# Shaping a minibinder against a bacterial DUF2321 protein

The surface this binder covers is mostly loop. It includes a glycine-rich stretch bearing an exposed phenylalanine, a short helical turn, an aspartate, and a histidine and tryptophan on a strand. It belongs to a bacterial DUF2321 domain-containing protein, and the binder is an 87-residue helical miniprotein.

Target sequence: MNFDEESVPYHDVALVCLNGHVINDSVRNMPQFNKKFCDRCGEPTIQECPECKESIQGHYWTPGVFGVGKVPAPSFCQHCGKPFPWTKRRLAAAKEVAEQLNDISPAEKQQLKQTIDDLAHEGPRTEPAKLRFKTIMRKVGKESYDVMKGVVTDLVSETVKKSIFGG

Starting binder: QPNYRMVELIEYYYKENTVDQLVDQVANMFKGFSAKKLKKGMDEFFEYLRENAETSEEKKGYKKFSKKVEKKLTKKLKKRAKKAKKQ

Predicted starting complex, target first:
Amino acid sequence: MNFDEESVPYHDVALVCLNGHVINDSVRNMPQFNKKFCDRCGEPTIQECPECKESIQGHYWTPGVFGVGKVPAPSFCQHCGKPFPWTKRRLAAAKEVAEQLNDISPAEKQQLKQTIDDLAHEGPRTEPAKLRFKTIMRKVGKESYDVMKGVVTDLVSETVKKSIFGG
Amino acid sequence: QPNYRMVELIEYYYKENTVDQLVDQVANMFKGFSAKKLKKGMDEFFEYLRENAETSEEKKGYKKFSKKVEKKLTKKLKKRAKKAKKQ
């Protein structure tokens, strides 16, 4: 056995732009990659929840493991429960697309907006929301479907995304 | 699939030509790794970088840089292990 002190696992901090692009998921361990503005979209970056000021959860460092994959931006703050700015923006964009769809009724537009909320706030209402989403979206043309897919993809979990878009 | 954070870190210090800073940062970040495991991981990251180099000059540069990193990392980890046994 080596005589090195055993480290304990811990979460690093994430630096994320207001549109949800993760700039650096290791603010503490790799500060040389921190940037004030996103090089993809130009928006300012934050590392704390704007509401409660707690750090945004980043990469999980585990002793003996290098880890793989990028850490996605969280949708909601785990300390205060409020949506992050990119979640608010993504919800608003998806609802704007829903309002602009031509081949569904005003009632279906309102139903679709609620359905988008239920897909983004995963819980008991998410399963019926998957069915409702697919039913309404069968009525629109391919271009409208692809636009909706584009705005919803980053709003929902990978499991929900596969269920409503097929992968 | 390699840890992209480590690939980016190595690329950063390669462009800066700062072997000592890379070695110090890696040793500090991975205090819980055995010397053997850390060196194996670094070898794999460097192999990935060489295989994905855009030019033959870059490939040769990573090979030279990796030899310097391995030598200094080995030396630093031996010093750390020796100090730990004295305590």

All structures and changes in binding described here are computed, not measured. Each variant is made from, and compared with, the parent sequence, meaning the best design up to that point. Mutations are always in the binder.

## 1. L9->W and L38->D

Binder L9, in helix 1, rests against target M30 and F33, while L38, in helix 3, rests against target F66. It seems from the prediction that this variant binds far less strongly than the parent sequence. No reliable pose emerges, so the new contacts are unknown. Tryptophan may crowd its site, and aspartate is a poor partner for an aromatic ring; either could be responsible.

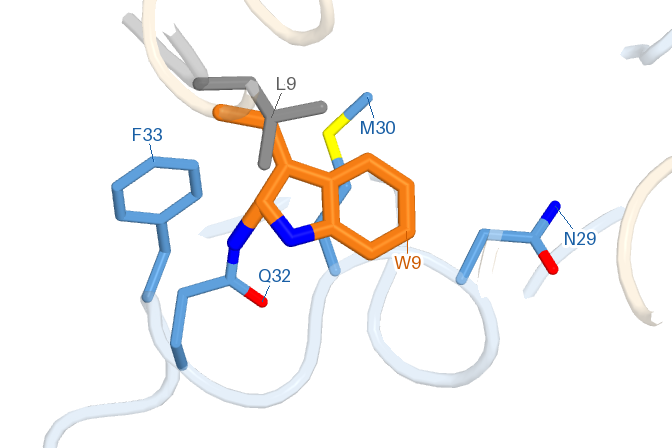
L9->W near target M30, Q32 and F33, with the old side chain gray, the new one orange and target residues blue. In every panel, a dashed line is a polar contact in that particular model; the description keeps to bonds found in a majority of the models.

## 2. F33->L and L38->T

The binder's own F33, in a loop, lies along target G64, V65 and F66, and L38 also meets F66. In this variant, the binder's predicted hold is much weaker. L33 reaches target P63 and F66, but T38 has no lasting contact. Binder Y4 and K37 lose hydrogen bonds, and R5 leaves target W61. Two smaller side chains probably cover the target loop less well.

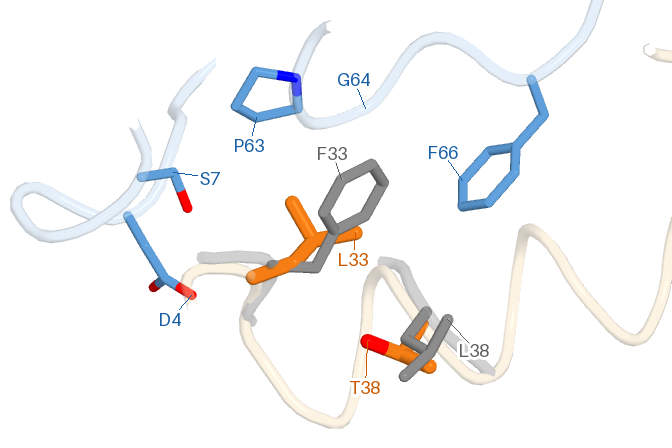
F33->L and L38->T near target P63, G64 and F66, with the old binder laid onto the new pose.

## 3. G32->L and L38->I

Binder G32, in a loop, only grazes target S7 and G64; L38 contacts F66. After these mutations, the predicted affinity is lower. L32 meets target S7 and Y10, with a backbone hydrogen bond to S7, but I38 hardly reaches F66. Binder Y4 and R5 slip from target G69 and W61, respectively. The new contacts apparently do not repay those lost.

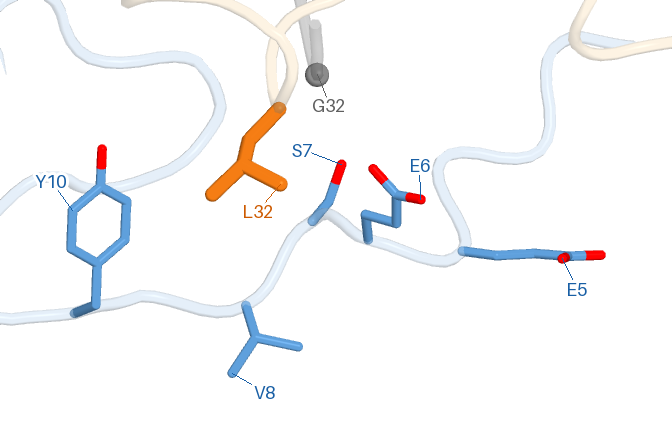
G32->L near target E6, S7 and Y10.

## 4. L9->F and Y13->N

Consider two mutations in helix 1, where L9 contacts target M30 and F33, and Y13 hydrogen-bonds to target Q32. Relative to the parent sequence, the computed affinity is greatly lowered. The model cannot place the binder with confidence. Phenylalanine may be too bulky, or asparagine too short to reach Q32.

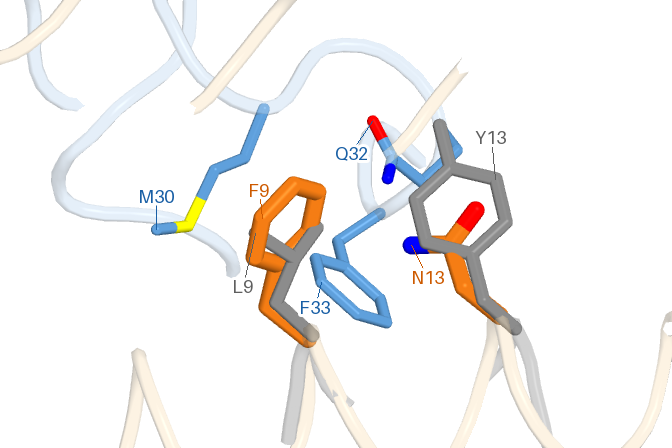
L9->F and Y13->N near target M30, Q32 and F33.

## 5. N28->E

Binder N28, in helix 2, makes no consistent contact with the target. Relative to the parent sequence, N28->E is predicted to bind about the same. The glutamate finds no partner either, which probably explains why its charge matters little. The starting design remains the parent sequence.

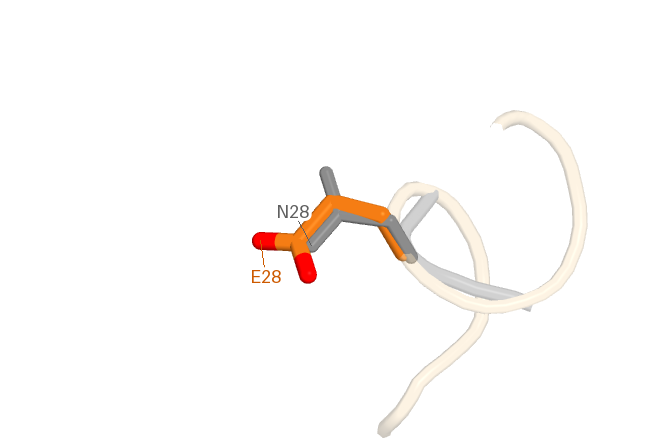
N28->E, with no target residue close enough to draw.

## 6. N3->D

Binder N3, just before helix 1, hydrogen-bonds to the backbone of target F66 and G67. The short version for N3->D: better predicted binding. D3 keeps the G67 bond and sits against that residue, though the F66 bond is gone. A carboxylate may accept a backbone hydrogen bond more strongly than an amide does. This variant becomes the parent sequence.

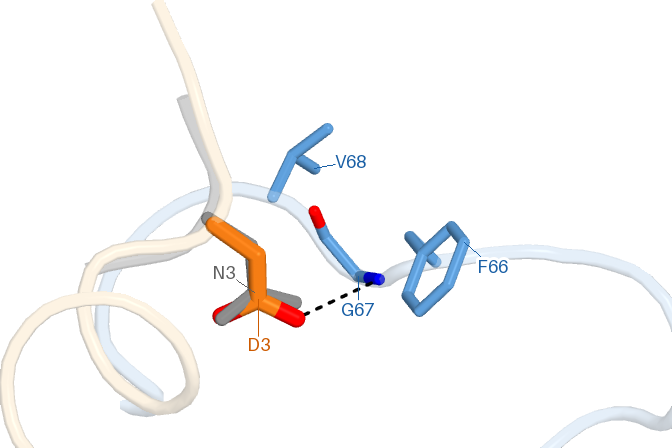
N3->D beside target F66, G67 and V68.

## 7. G32->P and K37->Q

Binder G32 brushes target D4, S7, P63 and G64, while K37, in helix 3, lies against G64 and hydrogen-bonds to its backbone. It seems this variant binds less strongly than the parent sequence, as modelled. P32 meets target E6, but Q37 only skims G64 and F66. The lost hydrogen bond or a stiffened binder loop could account for the decline.

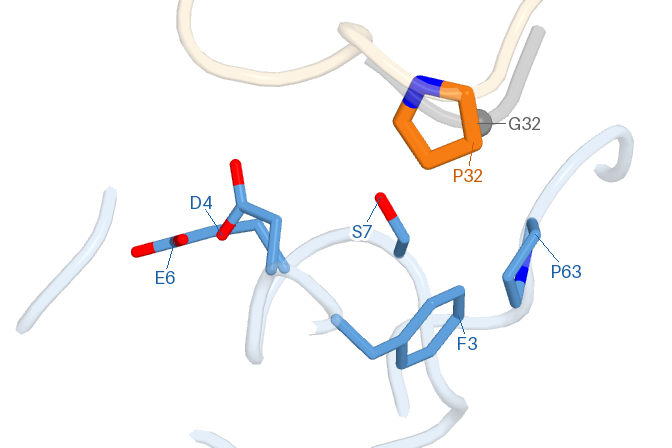
G32->P near target D4, E6, S7 and P63.

## 8. N28->E

This mutation returns, now alongside D3, with binder N28 still lacking a steady partner. In this variant, the predicted hold is essentially unchanged, and the parent sequence stays. E28 again makes no lasting contact. Binder K37 loses its hydrogen bond to target G64, suggesting that this bond alone counts for little.

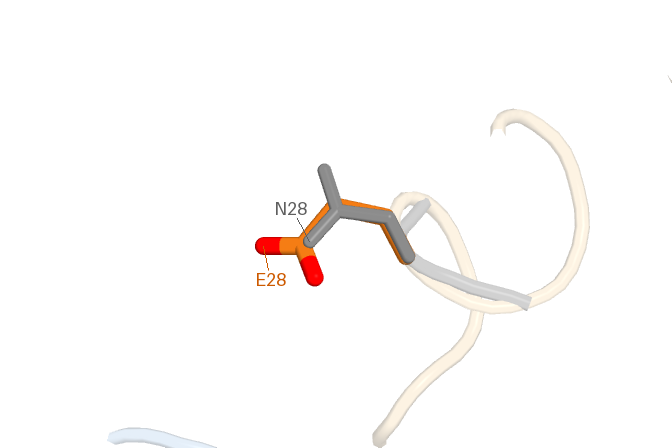
N28->E in the D3 background, with no target residue near enough to show.

## 9. E8->K and D24->N

Binder E8, in helix 1, just reaches target F33, and D24, in helix 2, has no stable contact. After these mutations, the predicted affinity is higher. K8 lies against target F33, while N24 remains free; binder R5 loses its packing with target D25 but keeps the salt bridge. Lysine's hydrocarbon stem may suit the ring, or removing two negative charges may help. The effects cannot be separated, and both mutations are carried forward.

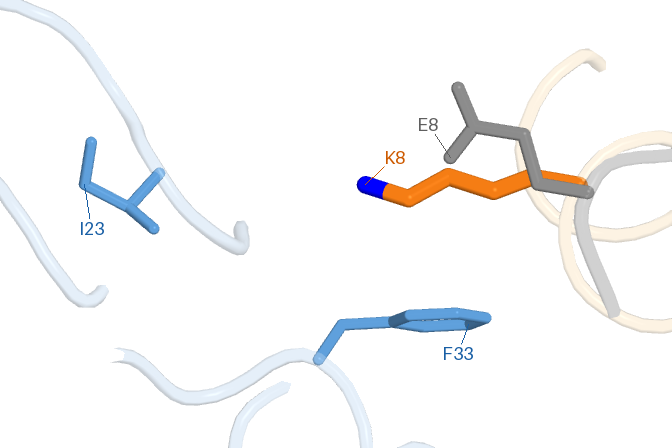
E8->K near target I23 and F33.

## 10. R5->Q and F45->W

Consider binder R5, in helix 1, which forms a salt bridge with target D25, hydrogen-bonds to H59 and the G69 backbone, and lies against M30, H59 and W61. Binder F45, in helix 3, contacts target F66. With both replaced, the modelled affinity is sharply lowered.

Q5 hydrogen-bonds to D25 and H59 but gives up the salt bridge, W61 and G69. W45 still meets F66, while binder Y4, M6 and F33 each lose a contact. Losing arginine's charge and reach is a plausible cause, though tryptophan's bulk may contribute.

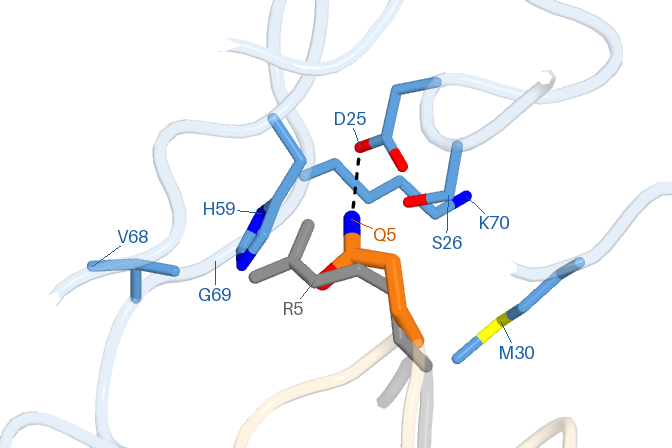
R5->Q near target D25, M30, H59 and G69.

## 11. R5->T and L9->W

Binder R5 links target D25, H59, W61 and G69, and shares M30 with L9, one helical turn away. Relative to the parent sequence, this variant is expected to bind far worse. Its placement is uncertain. Threonine is short and uncharged, but L9->W also featured in variant 1, so either mutation could be the cause.

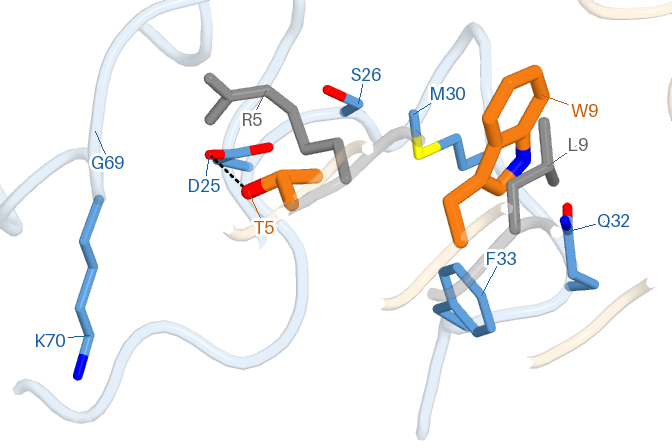
R5->T and L9->W near target D25, M30, F33 and G69.

## 12. L9->E and Q25->E

Binder L9 covers target M30 and F33, while Q25, in helix 2, hydrogen-bonds to target Q32 and the N29 backbone. The short version: much worse predicted binding. There is no dependable pose to inspect. E9 would put a charge against nonpolar groups, and E25 cannot donate hydrogen bonds as glutamine does.

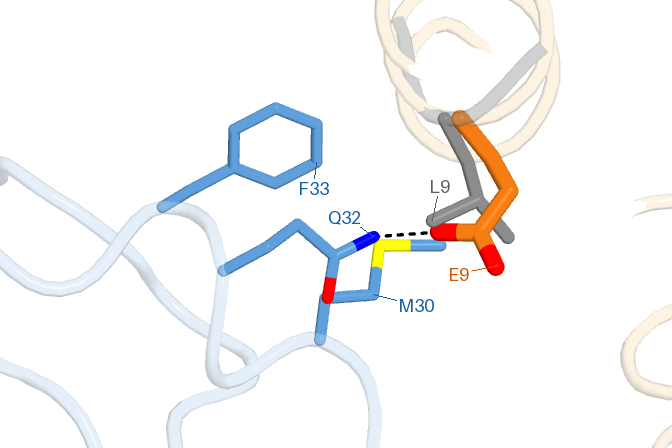
L9->E near target M30, Q32 and F33.

## 13. M6->P and G32->V

Binder M6, in helix 1, contacts target F66, and G32 lightly touches target E6, P63 and G64. It seems from the model that this variant binds far less strongly than the parent sequence. No convincing pose is found. Proline may disrupt the helix, and the loop may need a backbone shape that glycine adopts more easily than valine, leucine or proline.

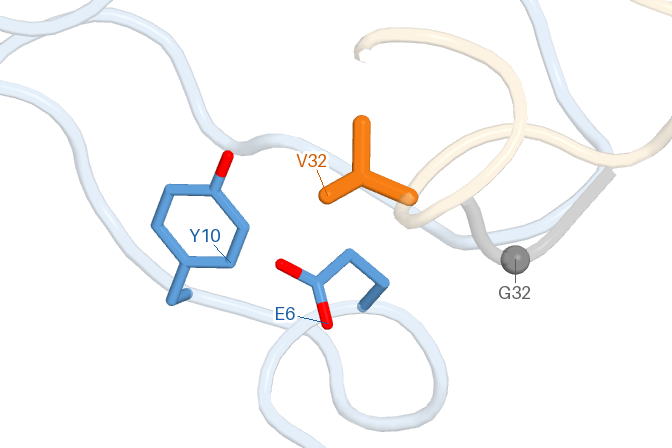
G32->V near target E6 and Y10, with the variant laid onto the earlier design's pose.

## 14. M6->A and M29->V

Binder M6 contacts target F66, while M29, in helix 2, lies against target N29, M30 and W61. In this variant, the predicted hold is stronger. A6 has no steady contact, and V29 keeps only N29 and W61. However, binder D3 now meets F66, and Y4 and R5 both hydrogen-bond to the backbone of target V68, although Y4 loses its bond to D25. Smaller side chains may let helix 1 settle closer to the target loop. Both mutations join the parent sequence, with their separate effects unknown.

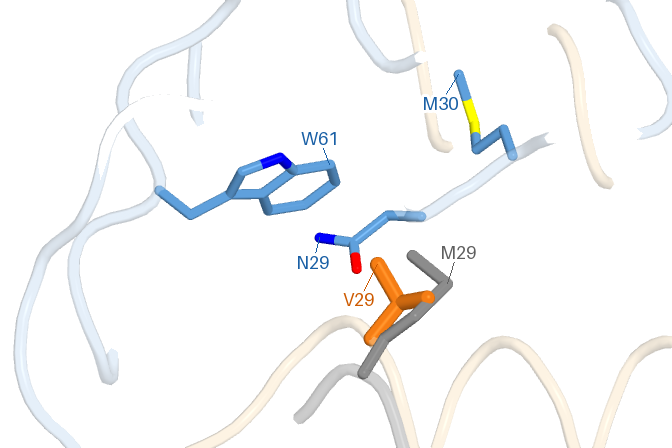
M29->V near target N29, M30 and W61.

## 15. S34->K

Binder S34, in a loop, makes only glancing contact with target N2. After S34->K, the computed affinity is about the same. K34 finds no regular partner and probably faces solvent. The parent sequence is retained.

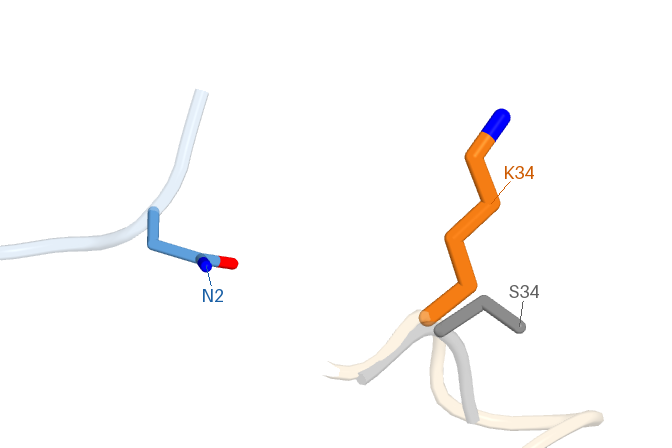
S34->K near target N2.

## 16. Y12->I and Y13->S

Consider the helix 1 tyrosines: Y12 lies against target Q32 and F33, and Y13 hydrogen-bonds to Q32. With both mutated, the predicted affinity is greatly lowered. I12 keeps only F33, and S13 has no lasting contact. Binder F30 gains target M30, but R5 loses its bond to G69. The shorter side chains probably cannot reach Q32.

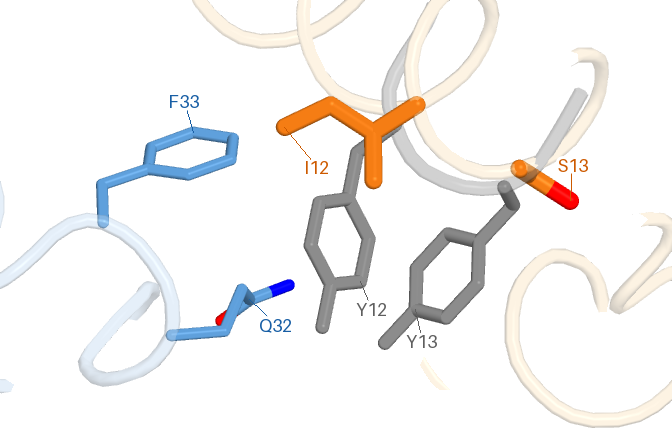
Y12->I and Y13->S near target Q32 and F33.

## What this target wants from a binder

The best design is variant 14, which carries N3->D, M6->A, E8->K, D24->N and M29->V. It has a confidently modelled interface and is predicted to bind far better than the starting design.

Final binder: QPDYRAVKLIEYYYKENTVDQLVNQVANVFKGFSAKKLKKGMDEFFEYLRENAETSEEKKGYKKFSKKVEKKLTKKLKKRAKKAKKQ

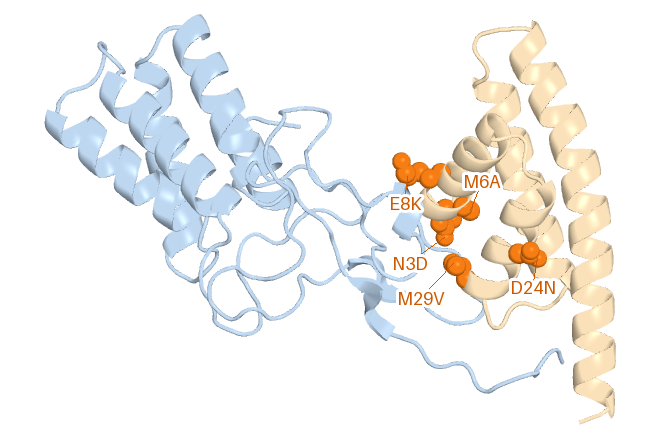
The final complex, with the target pale blue, the binder pale orange and side chains that differ from the start as orange spheres.

Along helix 1, the predictions favor arginine at binder position 5, spanning target D25, H59 and W61, and leucine at 9, against target M30 and F33. They favor keeping Y12, Y13 and Q25 around target Q32. Target F66 is best served by the binder's nonpolar cluster of F30, F33, L38 and F45, while binder D3, Y4 and R5 hydrogen-bond to the target backbone from G67 to G69.

The predictions also favor A6 with V29, and K8 with N24; binder positions 28 and 34 tolerate the charges tried. They argue against aromatic or charged residues at 9, shorter neutral ones at 5, proline in helix 1, and replacing G32 or L38. These warnings all come from paired mutations, so they are less certain for any single position than for the pair.